Interviewer: The target is a DNA-binding MarR family transcriptional regulator from Chelatococcaceae: MSTDGVTDGVADGDEPKLNLQSYLPYRMAVLSEVVAQGLARQHLNRFHIAIPEWRVLATLGAFSPLTAKAIGQHSRMHKTKVSRAVTALEARSLLRSEVSPHDRREINLWLSEEGQELYRQIVPLAHAYQAEIVAGIDPQDLETMTRTMEIIFQRADA

The starting minibinder is: SSFFEGLEKAFLDNLDKPDFDFDDFEVDAIKAFKREFGKDEEKLKRLFALLDEFEEIYEEYKASQ

Here is the predicted structure of the unmutated complex.
């Protein structure tokens, strides 16, 4: 970018900027949002389940019981998002809780019977959604993507 | 109600203190809400809307510092 103009060649070249289209952390954040919103539109909204609430349900479906802190650790959710999601789910009787026998200041959480029923209904829809968004992609490309994502995950988590 | 008015007063009285942590305030407000109202979904929607408003005010306050 060289011009005979006195000011043109200096101003833009002097300030570093991110090219967001090629900046991987930004691309991954946007992709995650787009994929999550697609699941919500197609399936979660009719159950009146927001994305953070689904993340809590899914985490407890895999790892119950957990405290709210442990949910945040497993799901990598900020504590305010966890607190709101847990409270919204509790208000719908989708979770049950007991004071922890190991620390009376901590509350253990499970899916309630109603929460387990809801989880059982959503899981096959989540699987169908995954199948839809990867349809037609070469299985080798999906395997490479998964392996590469794991490498990046380990480097970022270190 | 006096709960929501009290919560607003607590926020406004404390947002300018050097050790104020909005994330802790929000988590604590939700705990207090559960003690007062239990599983009241309509009032919970009011709480979340109010906490969103408080967060906007707090971010503007921090930006002005």

Designer: All structures and binding changes here are computed predictions, not measurements.

Interviewer: What do the binder substitutions L51N and D52N do to the strength of the complex?

Designer: They are predicted to weaken it. In the binder's third helix, D52 forms a salt bridge with target R84, whereas neutral asparagine makes only a hydrogen bond. Position 51 grazes R84 either way, and packing against target K79 shifts from binder V27 to D23. The lost charge is a plausible cause, though the substitutions come together.

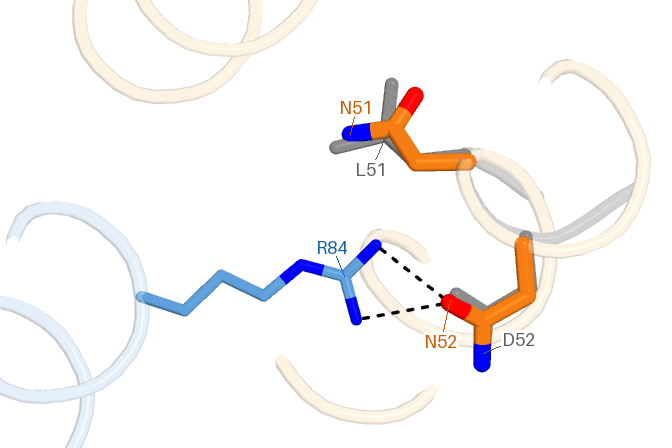
L51N and D52N beside target R84, with old side chains gray, new ones orange and target residues blue. In every panel, a dashed line is a polar contact in that particular model; the text counts only contacts that most of the models share.

Interviewer: Will the target be bound less tightly after I30V and L51F?

Designer: Yes, less tightly, by prediction. I30, in the binder's second helix, rests against target S83, R84 and T87, while the shorter valine reaches only T87. Phenylalanine at 51 still hardly meets R84, so it seems to offer little compensation.

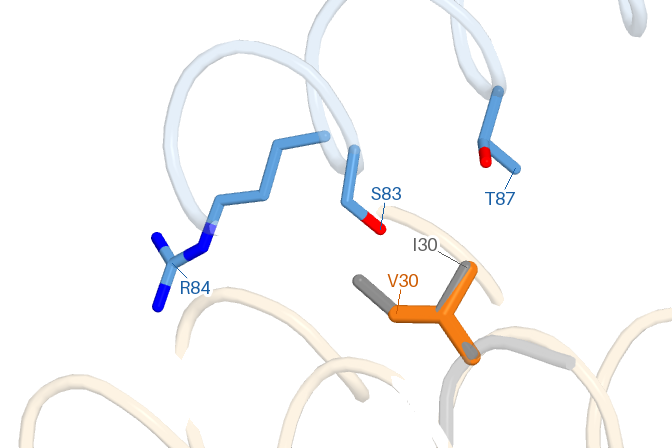
I30V with target S83, R84 and T87.

Interviewer: What is your verdict on K34N: a help, a hindrance, or neither?

Designer: A predicted hindrance. Binder K34 lies against target T87 and pairs with the negative charge of target E90. Asparagine hydrogen-bonds to T87 but loses the salt bridge, suggesting that length and positive charge matter here.

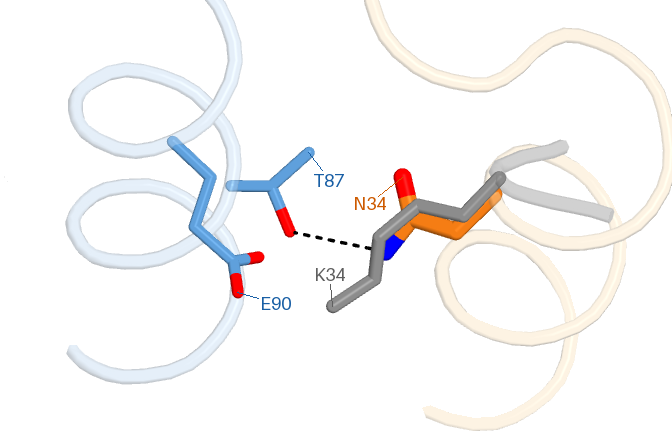
K34N with target T87 and E90.

Interviewer: Following E26K and L44F, how does the binder compare with the running best?

Designer: It is predicted to bind far worse, with no reliable placement on the target. Binder E26 originally pairs with target R84, and L44 fits against target T87 and A88. Lysine might repel the arginine, and phenylalanine might crowd the small residues.

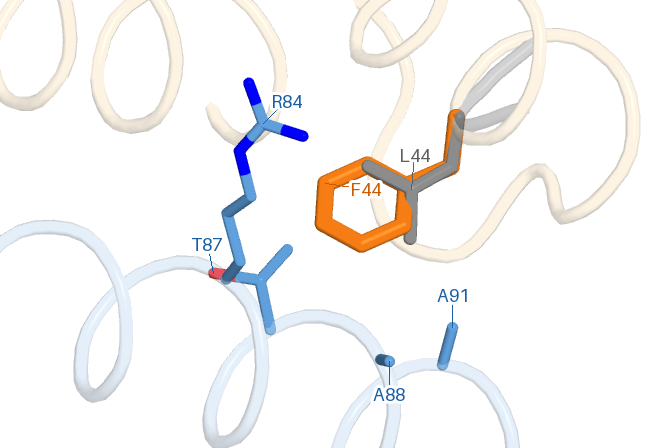
L44F overlaid on the earlier design's pose, with target R84, T87, A88 and A91.

Interviewer: Do D23E and F48M make this a weaker binder?

Designer: Yes, far weaker in the prediction, and its position becomes uncertain. Binder D23 had hydrogen-bonded to H78 in a target loop and touched target T80, while F48 lay against target R84. Either aspartate's short reach or the flat aromatic ring could be important.

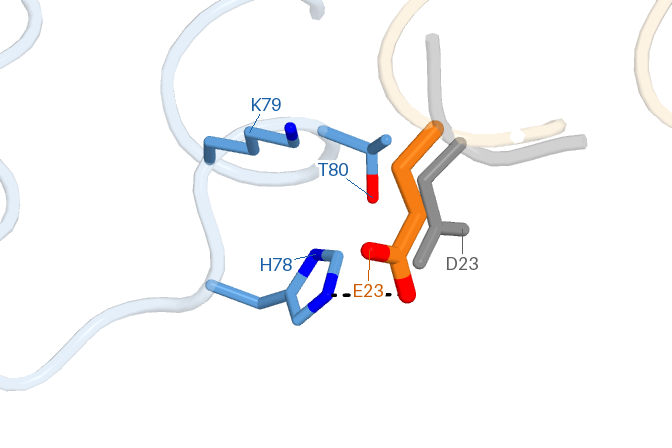
D23E with target H78, K79 and T80.

Interviewer: What does F37N do to the strength of the complex?

Designer: It strengthens the modelled complex, and this variant becomes the running best. A polar side chain replaces an aromatic one in the binder's second helix. Neither keeps steady contact with the target, so contacts don't explain the gain.

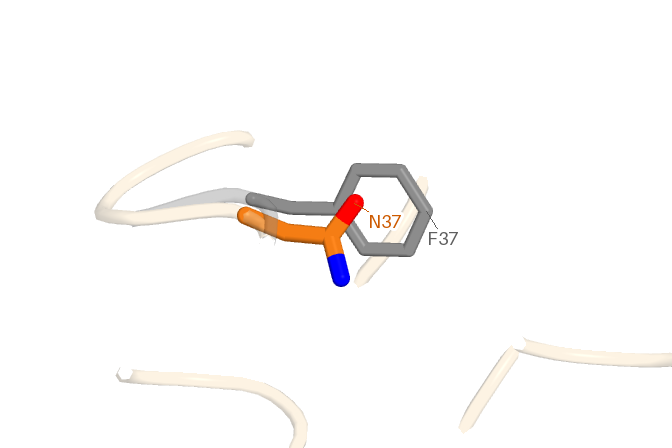
F37N, with no target residue close enough to draw.

Interviewer: Will the target be held less tightly after D23Y, D24N and K34R?

Designer: Yes, far less tightly, the prediction says, with no dependable binding geometry. The variant puts a bulky ring where binder D23 met target H78 and removes the charge that paired D24 with target K79. Arginine keeps position 34 positive, but I can't separate the three effects.

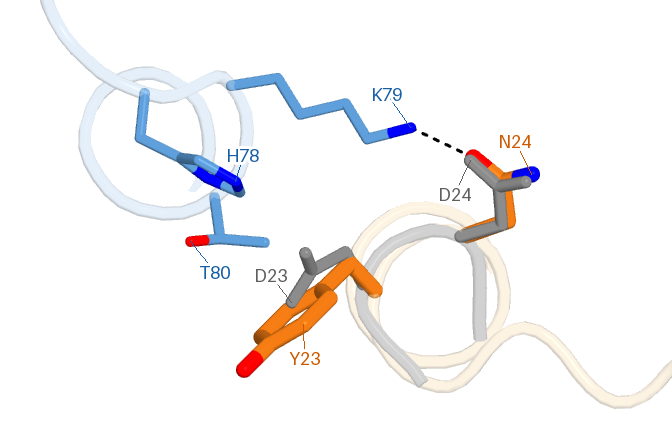
D23Y and D24N with target H78, K79 and T80.

Interviewer: Are V27L and R46K a help, a hindrance, or neither?

Designer: A help to predicted binding, so both join F37N in the running best. Leucine at 27 touches target K79 and T80, as valine did, while position 46 makes no lasting contact either way. The longer leucine may fit more snugly, but the unchanged contacts don't establish why the pair helps.

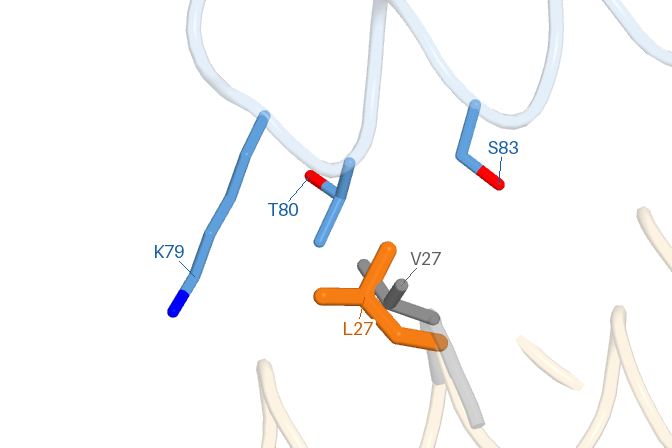
V27L with target K79, T80 and S83.

Interviewer: Following I30Y and L44Q, how does the binder compare with the running best?

Designer: Its computed binding is far worse, and no trustworthy pose emerges. Binder I30 and L44 both press hydrocarbon against target T87, from different helices. Tyrosine may be too large for that patch, or glutamine too polar.

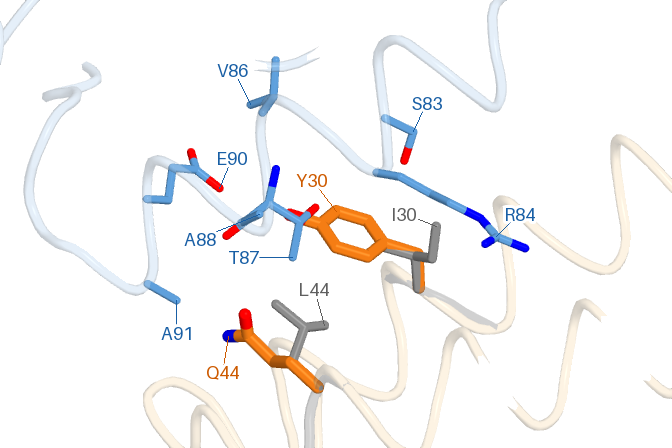
I30Y and L44Q overlaid on the earlier design's pose, with target residues including S83, R84, T87 and A88.

Interviewer: Does D24E make this a weaker binder?

Designer: Not weaker, just about equivalent in the prediction, so the running best keeps D24. Both acids form a salt bridge with target K79, whose flexible side chain probably accommodates the extra length.

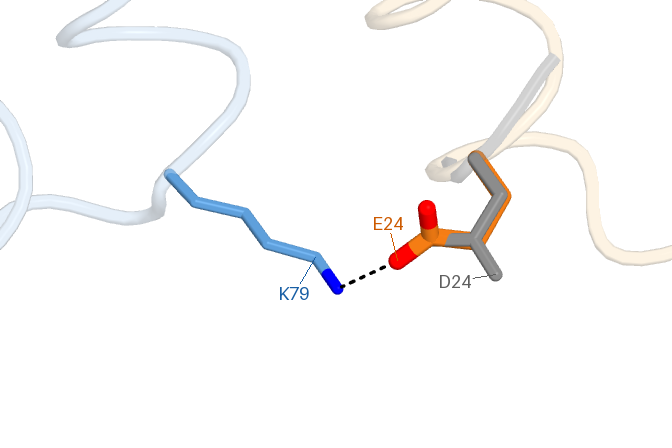
D24E with target K79.

Interviewer: What do E26I and K34R do to the strength of the complex?

Designer: They are expected to weaken it greatly. Isoleucine at 26 still touches target T80 but cannot form the salt bridge to target R84. Arginine at 34 preserves the contacts with target T87 and E90. That points toward the missing acid, without clearing K34R.

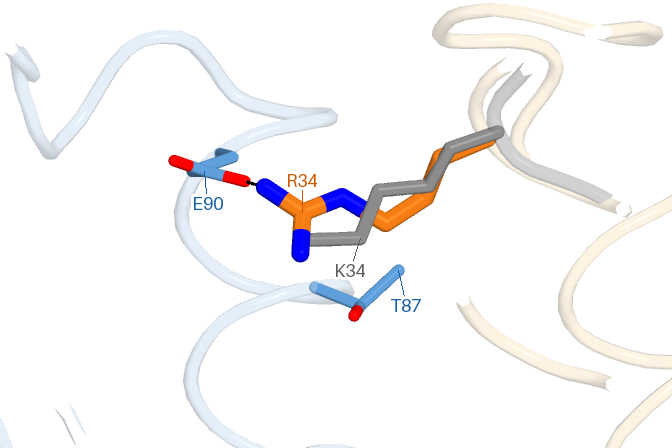
K34R with target T87 and E90.

Interviewer: Will the target be bound less tightly after K39L, E41Q and F54L?

Designer: No, more tightly, as modelled, and all three enter the running best. In the binder's loop, L39 keeps lysine's packing against target E90 and A91. Binder Q41 still touches A91 and adds a hydrogen bond to its backbone; an amide can donate one, unlike a charged glutamate. Position 54 has no stable target contact before or after. The new bond may contribute, but no variant isolates it.

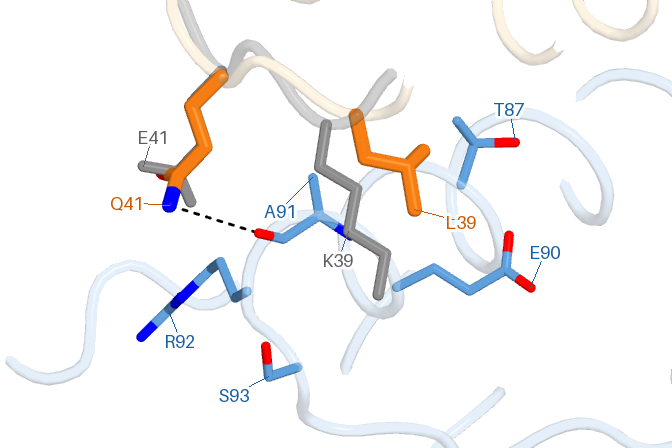
K39L and E41Q with target T87, E90, A91, R92 and S93.

Interviewer: What is your verdict on I30G with L51I?

Designer: A hindrance to computed binding. Glycine has no side chain, and position 30 loses its packing against target S83, R84 and T87. It may also loosen the helix. Position 51 remains marginal, so I suspect position 30, although both variants that shrink it also change 51.

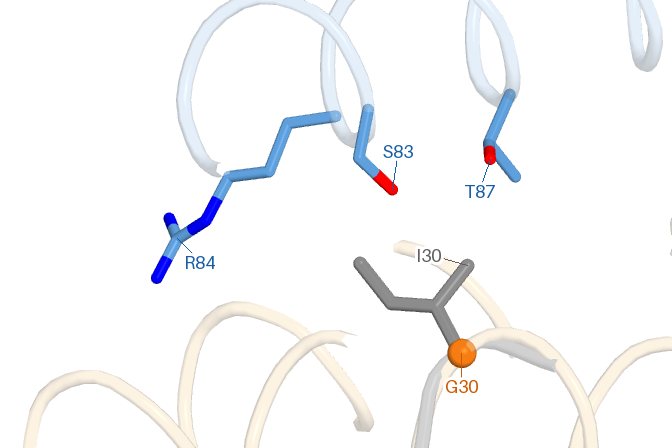
I30G with target S83, R84 and T87.

Interviewer: Following D52I, how does the binder compare with the running best?

Designer: It is predicted to bind far worse. Isoleucine only brushes target R84, where aspartate made a salt bridge. Binder E55 picks up a bridge to R84, F48 gains contact with target T87, and I30 loses target S83. Apparently that rearrangement cannot replace an acid at 52.

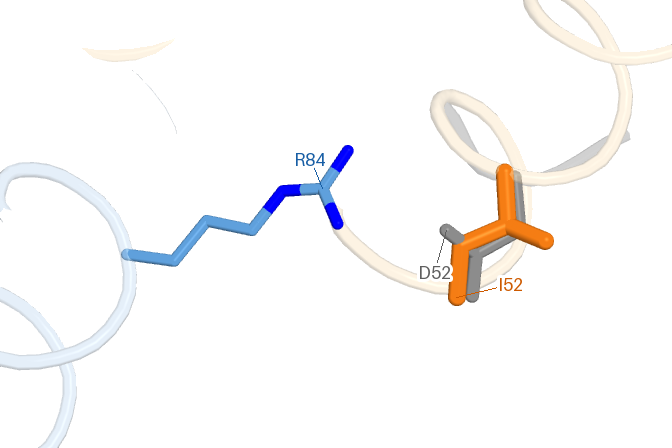
D52I with target R84.

Interviewer: Do L27F, L39E and D52Y make this a weaker binder?

Designer: Yes, much weaker by prediction, with no convincing bound arrangement. The acid facing target R84 is gone again, glutamate at 39 could repel target E90, and phenylalanine at 27 could crowd target K79 and T80. Any of these might contribute.

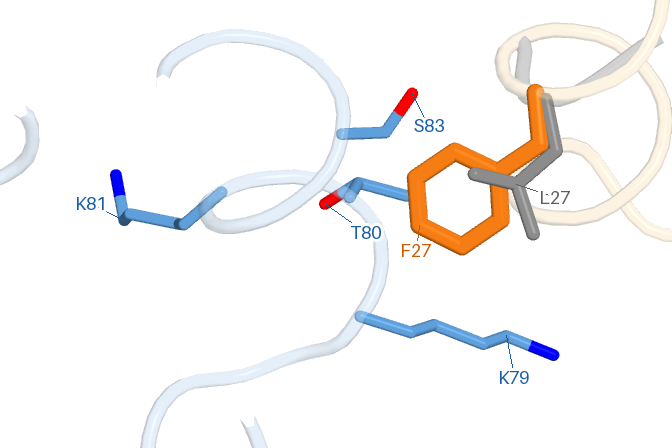
L27F overlaid on the earlier design's pose, with target K79, T80, K81 and S83.

Interviewer: What do Q41Y and L44N do to the strength of the complex?

Designer: They sharply weaken the predicted complex and leave its geometry unresolved. Tyrosine replaces the amide that bonded to the backbone of target A91, and polar asparagine replaces the leucine against target T87. Losing either interaction could unsettle this end of the interface.

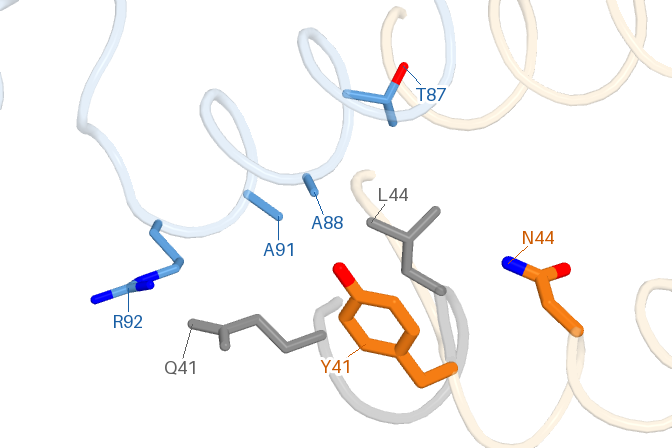
Q41Y and L44N overlaid on the earlier design's pose, with target T87, A88, A91 and R92.

Interviewer: Will the target be bound less tightly after E26D?

Designer: No, about equally tightly in the model, so the running best keeps E26. Aspartate retains both the packing against target T80 and the salt bridge to target R84, suggesting that charge matters more than length here.

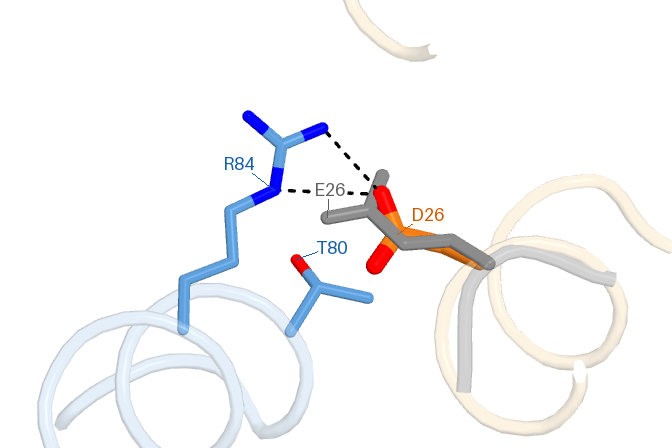
E26D with target T80 and R84.

Interviewer: Which design comes out best overall?

Designer: The one carrying V27L, F37N, K39L, E41Q, R46K and F54L. It is predicted to bind far better than the start, with a confidently modelled interface: SSFFEGLEKAFLDNLDKPDFDFDDFELDAIKAFKRENGLDQEKLKKLFALLDELEEIYEEYKASQ

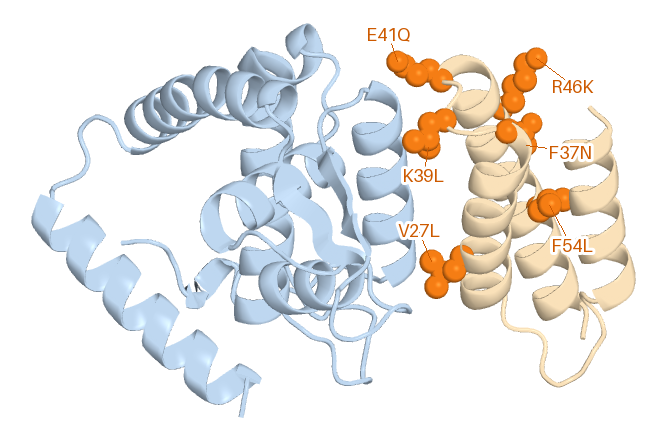
The final complex, with the target pale blue, the binder pale orange and side chains that differ from the start as orange spheres.

Interviewer: What does this target want from a binder?

Designer: The predictions favor acids facing its positive residues: binder positions 26 and 52 for target R84, and 24 for target K79. Either acid serves at 24 or 26. They also favor keeping binder K34 opposite target E90 and, less certainly, D23 against target H78.

Hydrophobic packing accompanies those polar contacts. The best design sets binder L27 against target K79 and T80, I30 and L44 against target T87, and F48 against target R84. Around target A91, it uses L39 for packing and Q41 for a backbone hydrogen bond. Off the interface, asparagine is preferred to phenylalanine at binder position 37.

The predictions argue most directly against removing the charge at binder positions 34 and 52. Variants that lose the acid at 26, shrink or enlarge I30, or make L44 aromatic or polar also fare poorly, though those lessons rest on combined substitutions.